The target is a Rhizobium transcriptional regulator with an XRE-family helix-turn-helix domain. Its sequence, possibly just one domain of the protein, is: MSISLSNLDKSNAQPIPPVNAAAVLRTARETIGYSVDDLAVTCGLLVAEIEEVESGEDTDSAKIKRIAAALQLPLTSLGLE

The site spans short helices and their neighboring loops. The binder is a helical miniprotein of 72 residues, which starts as: SIFEKFERIRKILEKVENEEELRKASEDFGKIVREVDKINDPEAEELAEEHYKLFHRTLPKLRAAKARAANN

This is the structural model for those sequences.
Amino acid sequence: MSISLSNLDKSNAQPIPPVNAAAVLRTARETIGYSVDDLAVTCGLLVAEIEEVESGEDTDSAKIKRIAAALQLPLTSLGLE
Amino acid sequence: SIFEKFERIRKILEKVENEEELRKASEDFGKIVREVDKINDPEAEELAEEHYKLFHRTLPKLRAAKARAANN
């Protein structure tokens, strides 16, 4: 049954600190060519809110979830589940 | 109802012609999403996800049109 735990961990990225989530979100945004303002428009969040999440200063999982959803990024890649 | 609010946003996005109109719709959308976060309704969450996709498809089209008008 220890293999079951390993499979759950493998199916989800290793839990990572919020700073790593911030880097993943920034990279995803830049990959699609969005400015911070473009993402703000898509998410319905303020530019400042996105900047704080991408810097790692704001680790609110609800904001991370909304940004990931707007980028069509699976939450498993962020370690949020 | 929250579903009627989402429908209004979708209709606005179908008619939007510039980024200024899109940003106004985005402000209203953000208020609706904050309501979705409070009610914990799976159908409302699904509608929010559908509307992220609409914004995601709409924004590049308006950016391209603006860039042509401004720089071409």
């Amino acid at each position: 049954m220890s293999i079951s735990l390993s499979n759950l961990d493998k199916s989800n990225a290793q839990p990572i600190p919020p700073v790593n989530a911030a880097a993943v979100l920034r990279t995803a945004r830049e990959t699609i060519g969005y400015s911070v303002d473009d993402l703000a428009v898509t998410c319905g969040l303020l530019v400042a809110e996105i900047e704080e999440v991408e810097s790692g200063e704001d680790t609110d999982s609800a904001k991370i979830k909304r940004i990931a959803a707007a980028l069509q990024l699976p939450l498993t890649s962020l370690g949020l589940e | 109802s929250i579903f009627e609010k989402f429908e209004r946003i979708r209709k606005i996005l179908e008619k939007v012609e510039n980024e200024e109109e899109l940003r106004k719709a985005s402000e209203d959308f953000g208020k609706i999403v904050r309501e979705v976060d409070k009610i914990n309704d799976p159908e409302a969450e699904e509608l929010a996800e559908e509307h992220y996709k609409l914004f995601h498809r709409t924004l590049p089209k308006l950016r391209a049109a603006k860039a042509r008008a401004a720089n071409n």

On the target, V41, T42, C43, A69 and A70 form a largely nonpolar patch, flanked by Y34, acidic D37 and D38, and basic R66. All structures and outcomes here are computed rather than measured, so the binding predictions may be mistaken. Each step makes swaps in the current lead, the best binder so far, and only an improvement is carried forward.

Q: Binder L22 rests on target V41, F29 meets target C43, and E49 grazes target A69. Claim: the L22Y, F29L, E49L variant is a better predicted binder than the start. Agree or disagree?

A: Disagree; it is predicted to bind worse. No reliable bound arrangement emerges, so contacts cannot show which swap is responsible.

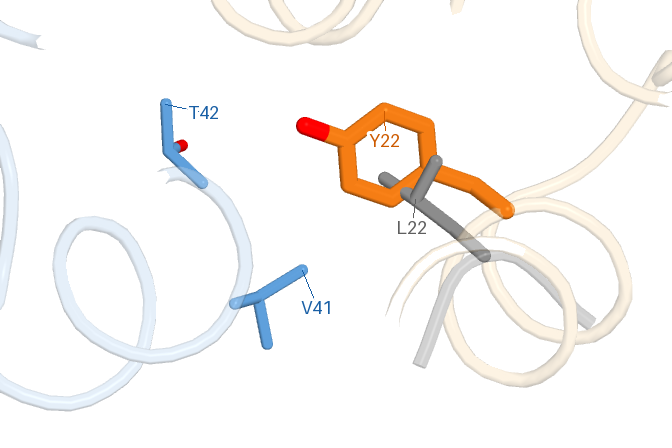
L22Y beside target V41 and T42, with the old side chain gray, the new one orange and target residues blue. Dashes in these pictures mark polar contacts in a single prediction; the text goes by what most predictions agree on, which may be fewer bonds.

Q: Binder E45 has no stable partner, and E49 only brushes target A69. Good or bad for predicted binding: E45P with E49R?

A: Neither good nor bad. Neither new side chain holds a target contact, which may explain why such drastic chemical changes matter little.

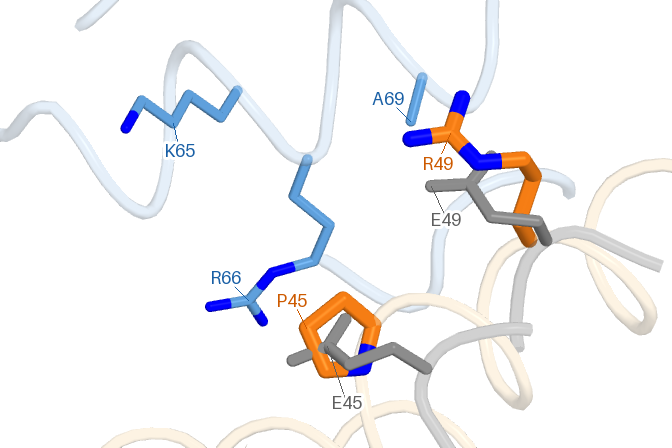
E49R and E45P near target K65, R66 and A69.

Q: Binder K53 just reaches target Q72. Would the binder be expected to bind better or worse after K53I?

A: Neither, it should be similar. Isoleucine makes the same faint contact, suggesting that the lysine's charge contributes little here.

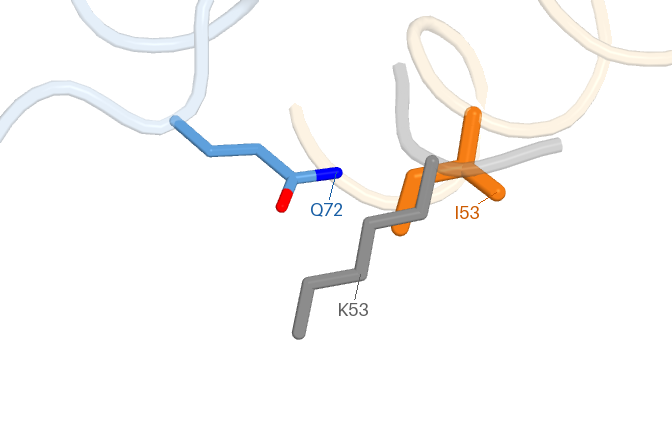
K53I beside target Q72.

Q: Binder F55 lies against target T42, and R63 forms a salt bridge with target D38. Claim: F55Q with R63F gives a better predicted binder than the current lead. Agree or disagree?

A: Disagree; predicted binding is worse, and the binder has no dependable placement. Losing the ring over the threonine, the charge pair, or both could be the cause.

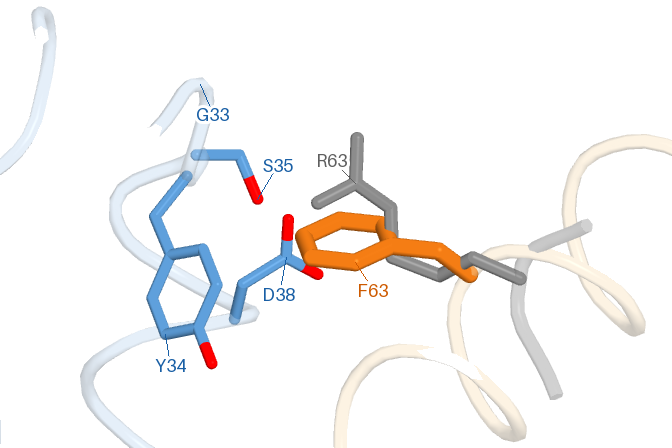
R63F, laid onto the earlier design's pose, near target Y34, S35 and D38.

Q: Binder F29 contacts target C43, binder D37 pairs with target R66, and binder Y52 covers target C43, R66, A69 and A70. Good or bad for predicted binding: F29Y, D37Y and Y52F together?

A: Neither. Binder Y29 now meets target G44, Y37 meets target A62, and F52 keeps the tyrosine's partners. Binder R34 gains a salt bridge to target E49, but H56 loses its hydrogen bond to target Y34, and E19 approaches the like-charged target D38. Gains and losses may cancel.

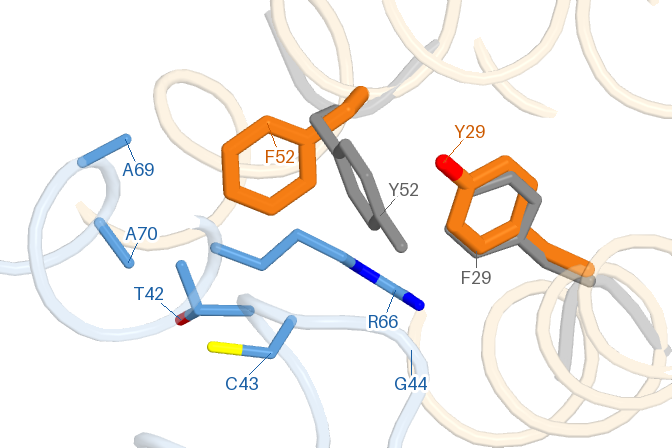
Y52F and F29Y near target C43, G44, R66 and A70, with the old binder laid onto the new pose.

Q: Binder Y52 still spreads across target C43, R66, A69 and A70. Would predicted binding be better or worse after Y52A?

A: Far better, and this variant becomes the current lead. Alanine touches only target A70. Binder F29 now reaches target G44, R34 pairs with target E49, and binder E49 leans on target R66, although binder L22 and V33 lose some packing. Since phenylalanine brought no evident gain, a plausible reading is that a ring here crowds the interface, while a methyl group lets the helices settle.

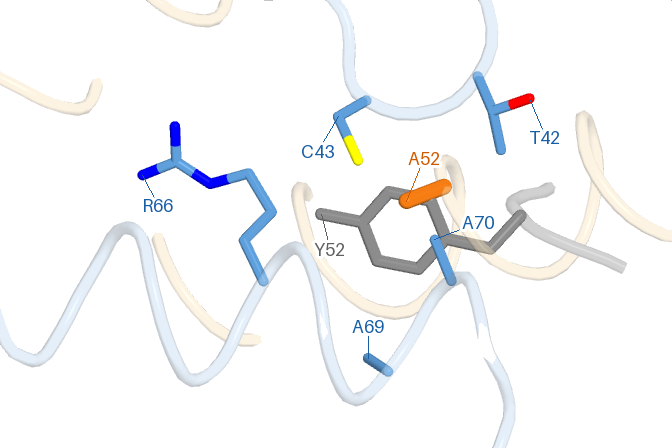
Y52A among target C43, R66, A69 and A70.

Q: Binder R23 pairs with target D37 and D38 and lies along V41, while binder F29 covers target C43 and G44. Claim: R23V with F29V improves predicted binding. Agree or disagree?

A: Disagree; it is predicted to bind far worse, with no trustworthy pose. Valine offers neither arginine's charge nor phenylalanine's reach, and either loss could matter.

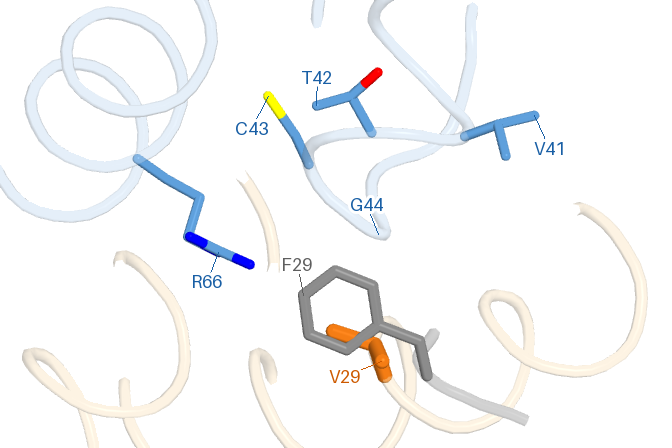
F29V near target T42, C43 and G44.

Q: Binder V33 skims target C43, G44, L45 and R66. Binder H56 hydrogen-bonds to target Y34 and nestles against it, A70 and Q72. Good or bad for predicted binding: V33Q with H56I?

A: Bad. Binder Q33 gains hydrogen bonds to target R66 and the C43 backbone, while binder I56 contacts target T42 and A70. The new bonds may not repay the loss of histidine's polar contact and of binder R34's salt bridge.

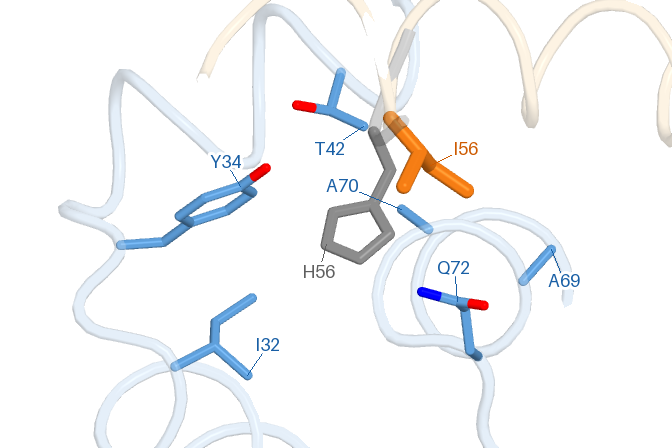
H56I among target Y34, T42, A70 and Q72.

Q: Binder R34 forms a salt bridge with target E49, and F55 sits on target T42. Would predicted binding be better or worse after R34H and F55H?

A: Far worse. Binder H34 finds no lasting partner, H55 still meets target T42, and H56 gains a hydrogen bond to the target's A70 backbone. The broken charge pair or the more polar ring at 55 could be to blame.

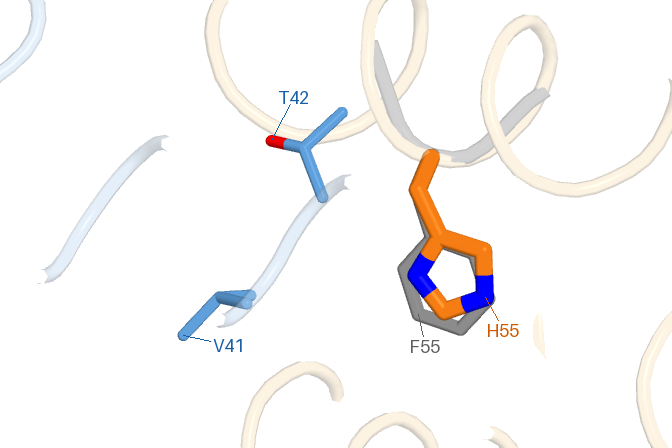
F55H beside target V41 and T42.

Q: Binder S26 touches target V41 and hydrogen-bonds to its backbone, F29 covers target C43 and G44, and H56 engages target Y34, A70 and Q72. Claim: S26L, F29W and H56W make a better predicted binder. Agree or disagree?

A: Disagree; the prediction is far worse, with no convincing complex. Every replacement is larger, so crowding is plausible, and leucine also lacks serine's hydrogen-bonding hydroxyl.

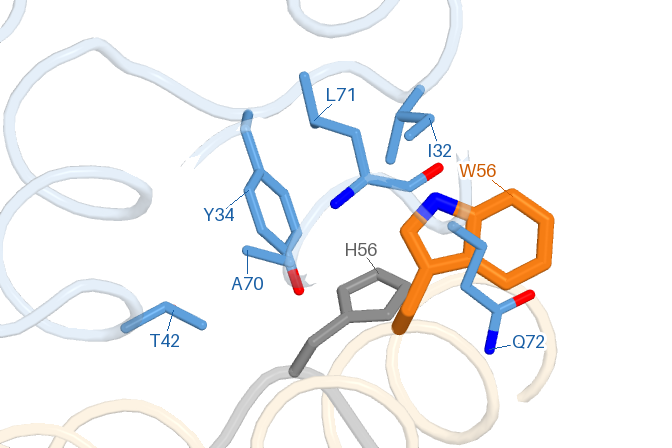
H56W among target Y34, T42, A70 and Q72.

Q: Binder R34 pairs with target E49, and K53 rests against target A69. Good or bad for predicted binding: R34E with K53R?

A: Neither good nor bad. Binder E34 loses touch with the target, R53 stays on target A69, and H56 adds a hydrogen bond to target Q72. The salt bridge from binder position 34 therefore looks dispensable.

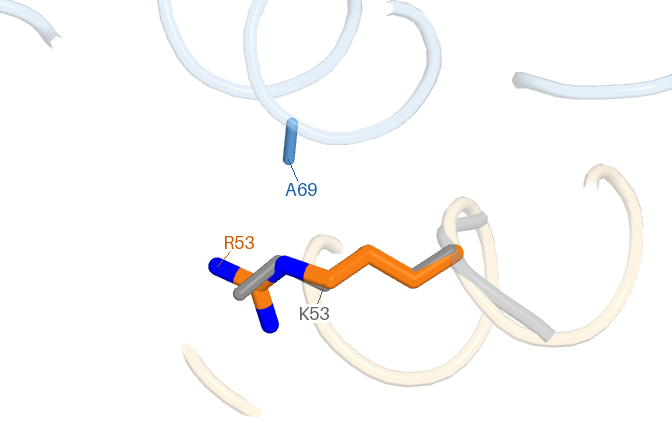
K53R beside target A69.

Q: Binder V33 lightly touches target C43, G44, L45 and R66, K53 meets target A69, and R57 grazes target Q72. Would predicted binding be better or worse after V33L, K53I and R57Y?

A: Better, so all three swaps enter the current lead. Binder L33 presses on target G44, I53 keeps target A69, and Y57 lies against target Q72 and hydrogen-bonds to it. Binder H56 trades packing against target Y34 for backbone-mediated hydrogen bonds with target Y34 and A70. Binder L22 regains target V41, while A52 leaves target A70. As K53I alone was neutral earlier, leucine's reach or tyrosine's contacts seem likelier causes, though neither is isolated.

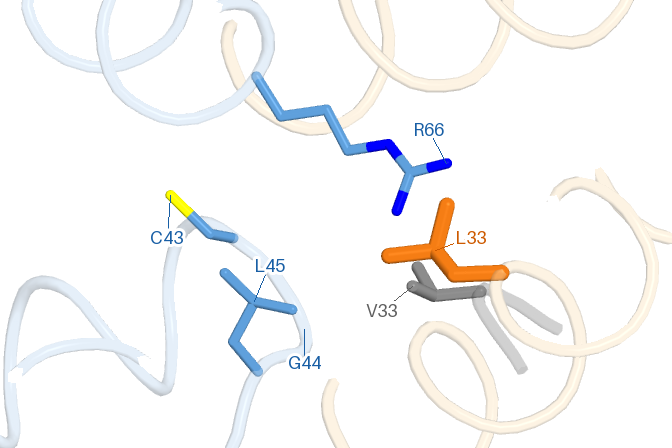
V33L near target C43, G44, L45 and R66.

Q: Binder F55 covers target T42. Claim: F55H alone gives a better predicted binder than the current lead. Agree or disagree?

A: Disagree; it is predicted to bind far worse. Histidine still touches target T42, but binder E45 loses a salt bridge to target R66, and binder E49 slips off target K65 and R66. With the earlier glutamine and histidine variants, this suggests that position 55 needs a nonpolar side chain, perhaps because burying polar atoms costs them their bonds to water.

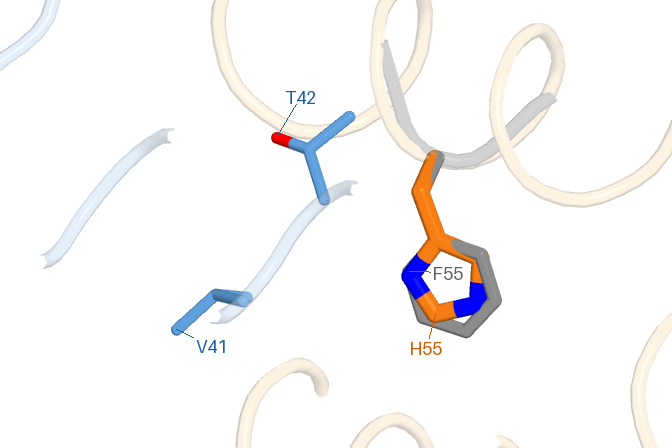
F55H next to target V41 and T42.

Q: Binder I53 lies on target A69, and P60 only brushes target Y34. Good or bad for predicted binding: I53E with P60Q?

A: Good, and both swaps join the current lead. Binder Q60 hydrogen-bonds to target Y34, while E53 merely skims target A69, A70 and Q72. Binder H56 gains a bond to target Q72 but loses its backbone bond to target Y34. Glutamine offers a polar partner and suits a helix better than proline, which may explain the gain, although the glutamate could contribute.

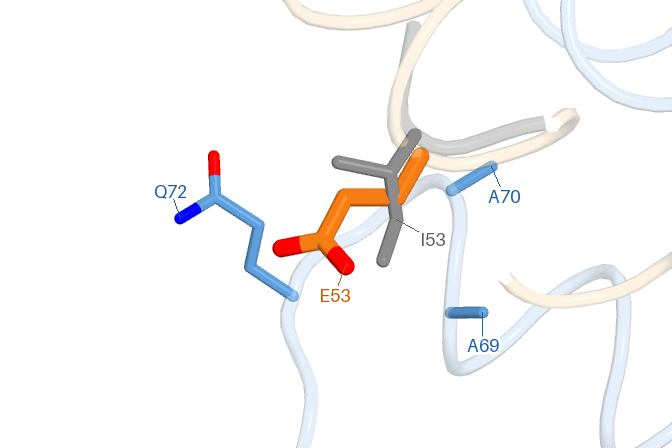
I53E near target A69, A70 and Q72.

Q: Binder H56 fits against target A70 and Q72, hydrogen-bonding to target Y34, Q72 and the A70 backbone. Would predicted binding be better or worse after H56I?

A: Far worse. Isoleucine contacts only target T42, and binder L33 and E49 lose packing too. This corner apparently rewards a compact polar ring, whose hydrogen bonds a hydrocarbon side chain cannot replace.

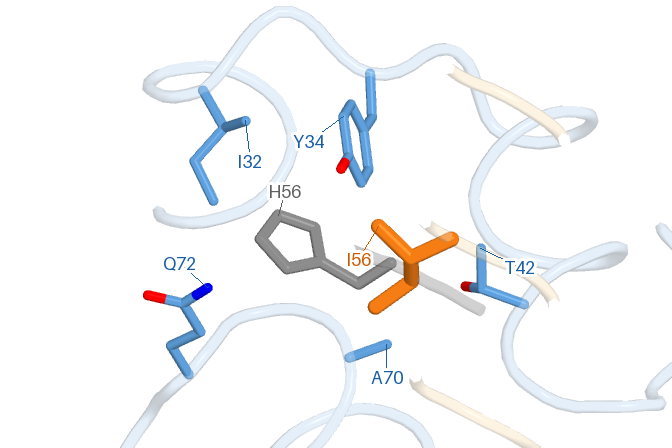
H56I surrounded by target Y34, T42, A70 and Q72.

Q: Binder L22 touches target V41, L33 meets target G44, and E45 pairs with target R66. Claim: the L22E, L33V, E45M variant is a better predicted binder. Agree or disagree?

A: Disagree; it is expected to bind far worse. Binder E22 has no stable contact, V33 meets target C43 and R66, and M45 touches target R66 without a charge pair. Binder S26 lets go of target V41, and F29 of target C43, suggesting that the swaps together unseat the binder's second helix.

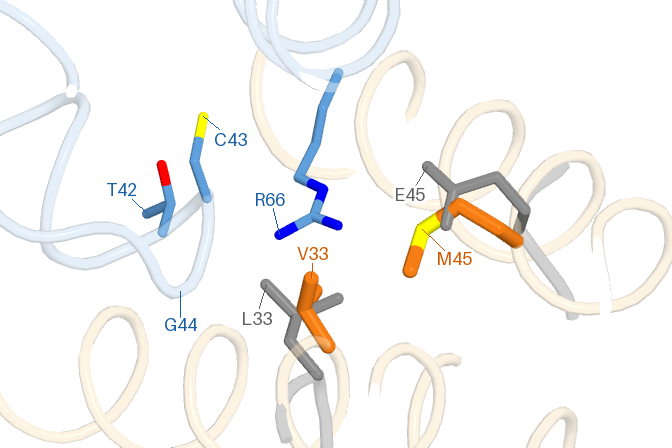
L33V and E45M near target C43, G44 and R66, with the old binder laid onto the new pose.

Q: Binder L33 rests on target G44, E53 grazes target A69, A70 and Q72, and Q60 hydrogen-bonds to target Y34. Good or bad for predicted binding: L33V, E53K and Q60E?

A: Bad. Binder V33 shifts to target R66, K53 settles on target A69, and E60 keeps the bond to target Y34, but Y57 loses its bond to target Q72. That loss or valine's shorter reach may matter, though the swaps cannot be separated.

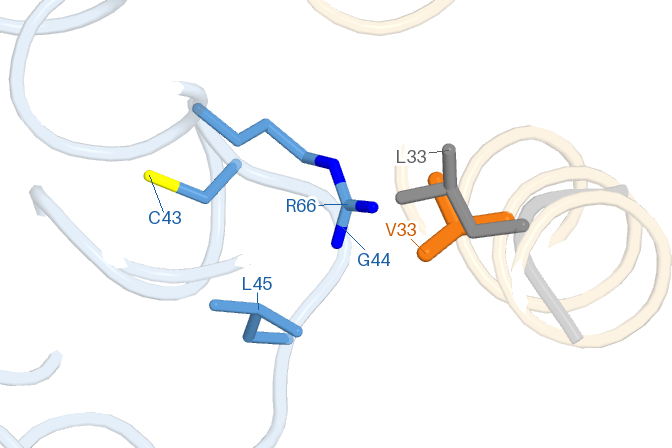
L33V near target C43, G44, L45 and R66.

The best design overall carries V33L, Y52A, K53E, R57Y and P60Q, and is predicted to bind far better than the start, with a confidently modelled interface. Its sequence is: SIFEKFERIRKILEKVENEEELRKASEDFGKILREVDKINDPEAEELAEEHAELFHYTLQKLRAAKARAANN

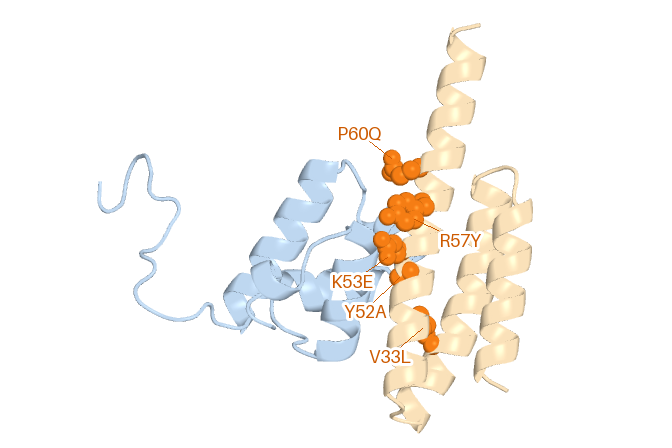
The whole final complex, with the target pale blue, the binder pale orange and side chains that differ from the start as orange spheres.

Against this target, the predictions favor a close-fitting, mostly nonpolar center. Single swaps give the clearest lessons: a small alanine at binder position 52, a nonpolar phenylalanine at 55 over target T42, and a hydrogen-bonding histidine at 56 among target Y34, A70 and Q72. Combined swaps suggest, less firmly, keeping binder L22 and the small, polar S26 on target V41, a phenylalanine-sized ring at 29 over target C43 and G44, and leucine at 33.

Around that center, they favor polar partners: binder Y57 for target Q72, Q60 for target Y34, R23 and R63 for target D37 and D38, and acidic side chains near target R66. Binder positions 34 and 53 appear tolerant. What they discourage is bulk at 52, polarity at 55, loss of hydrogen bonding at 56, and enlarging several central side chains at once.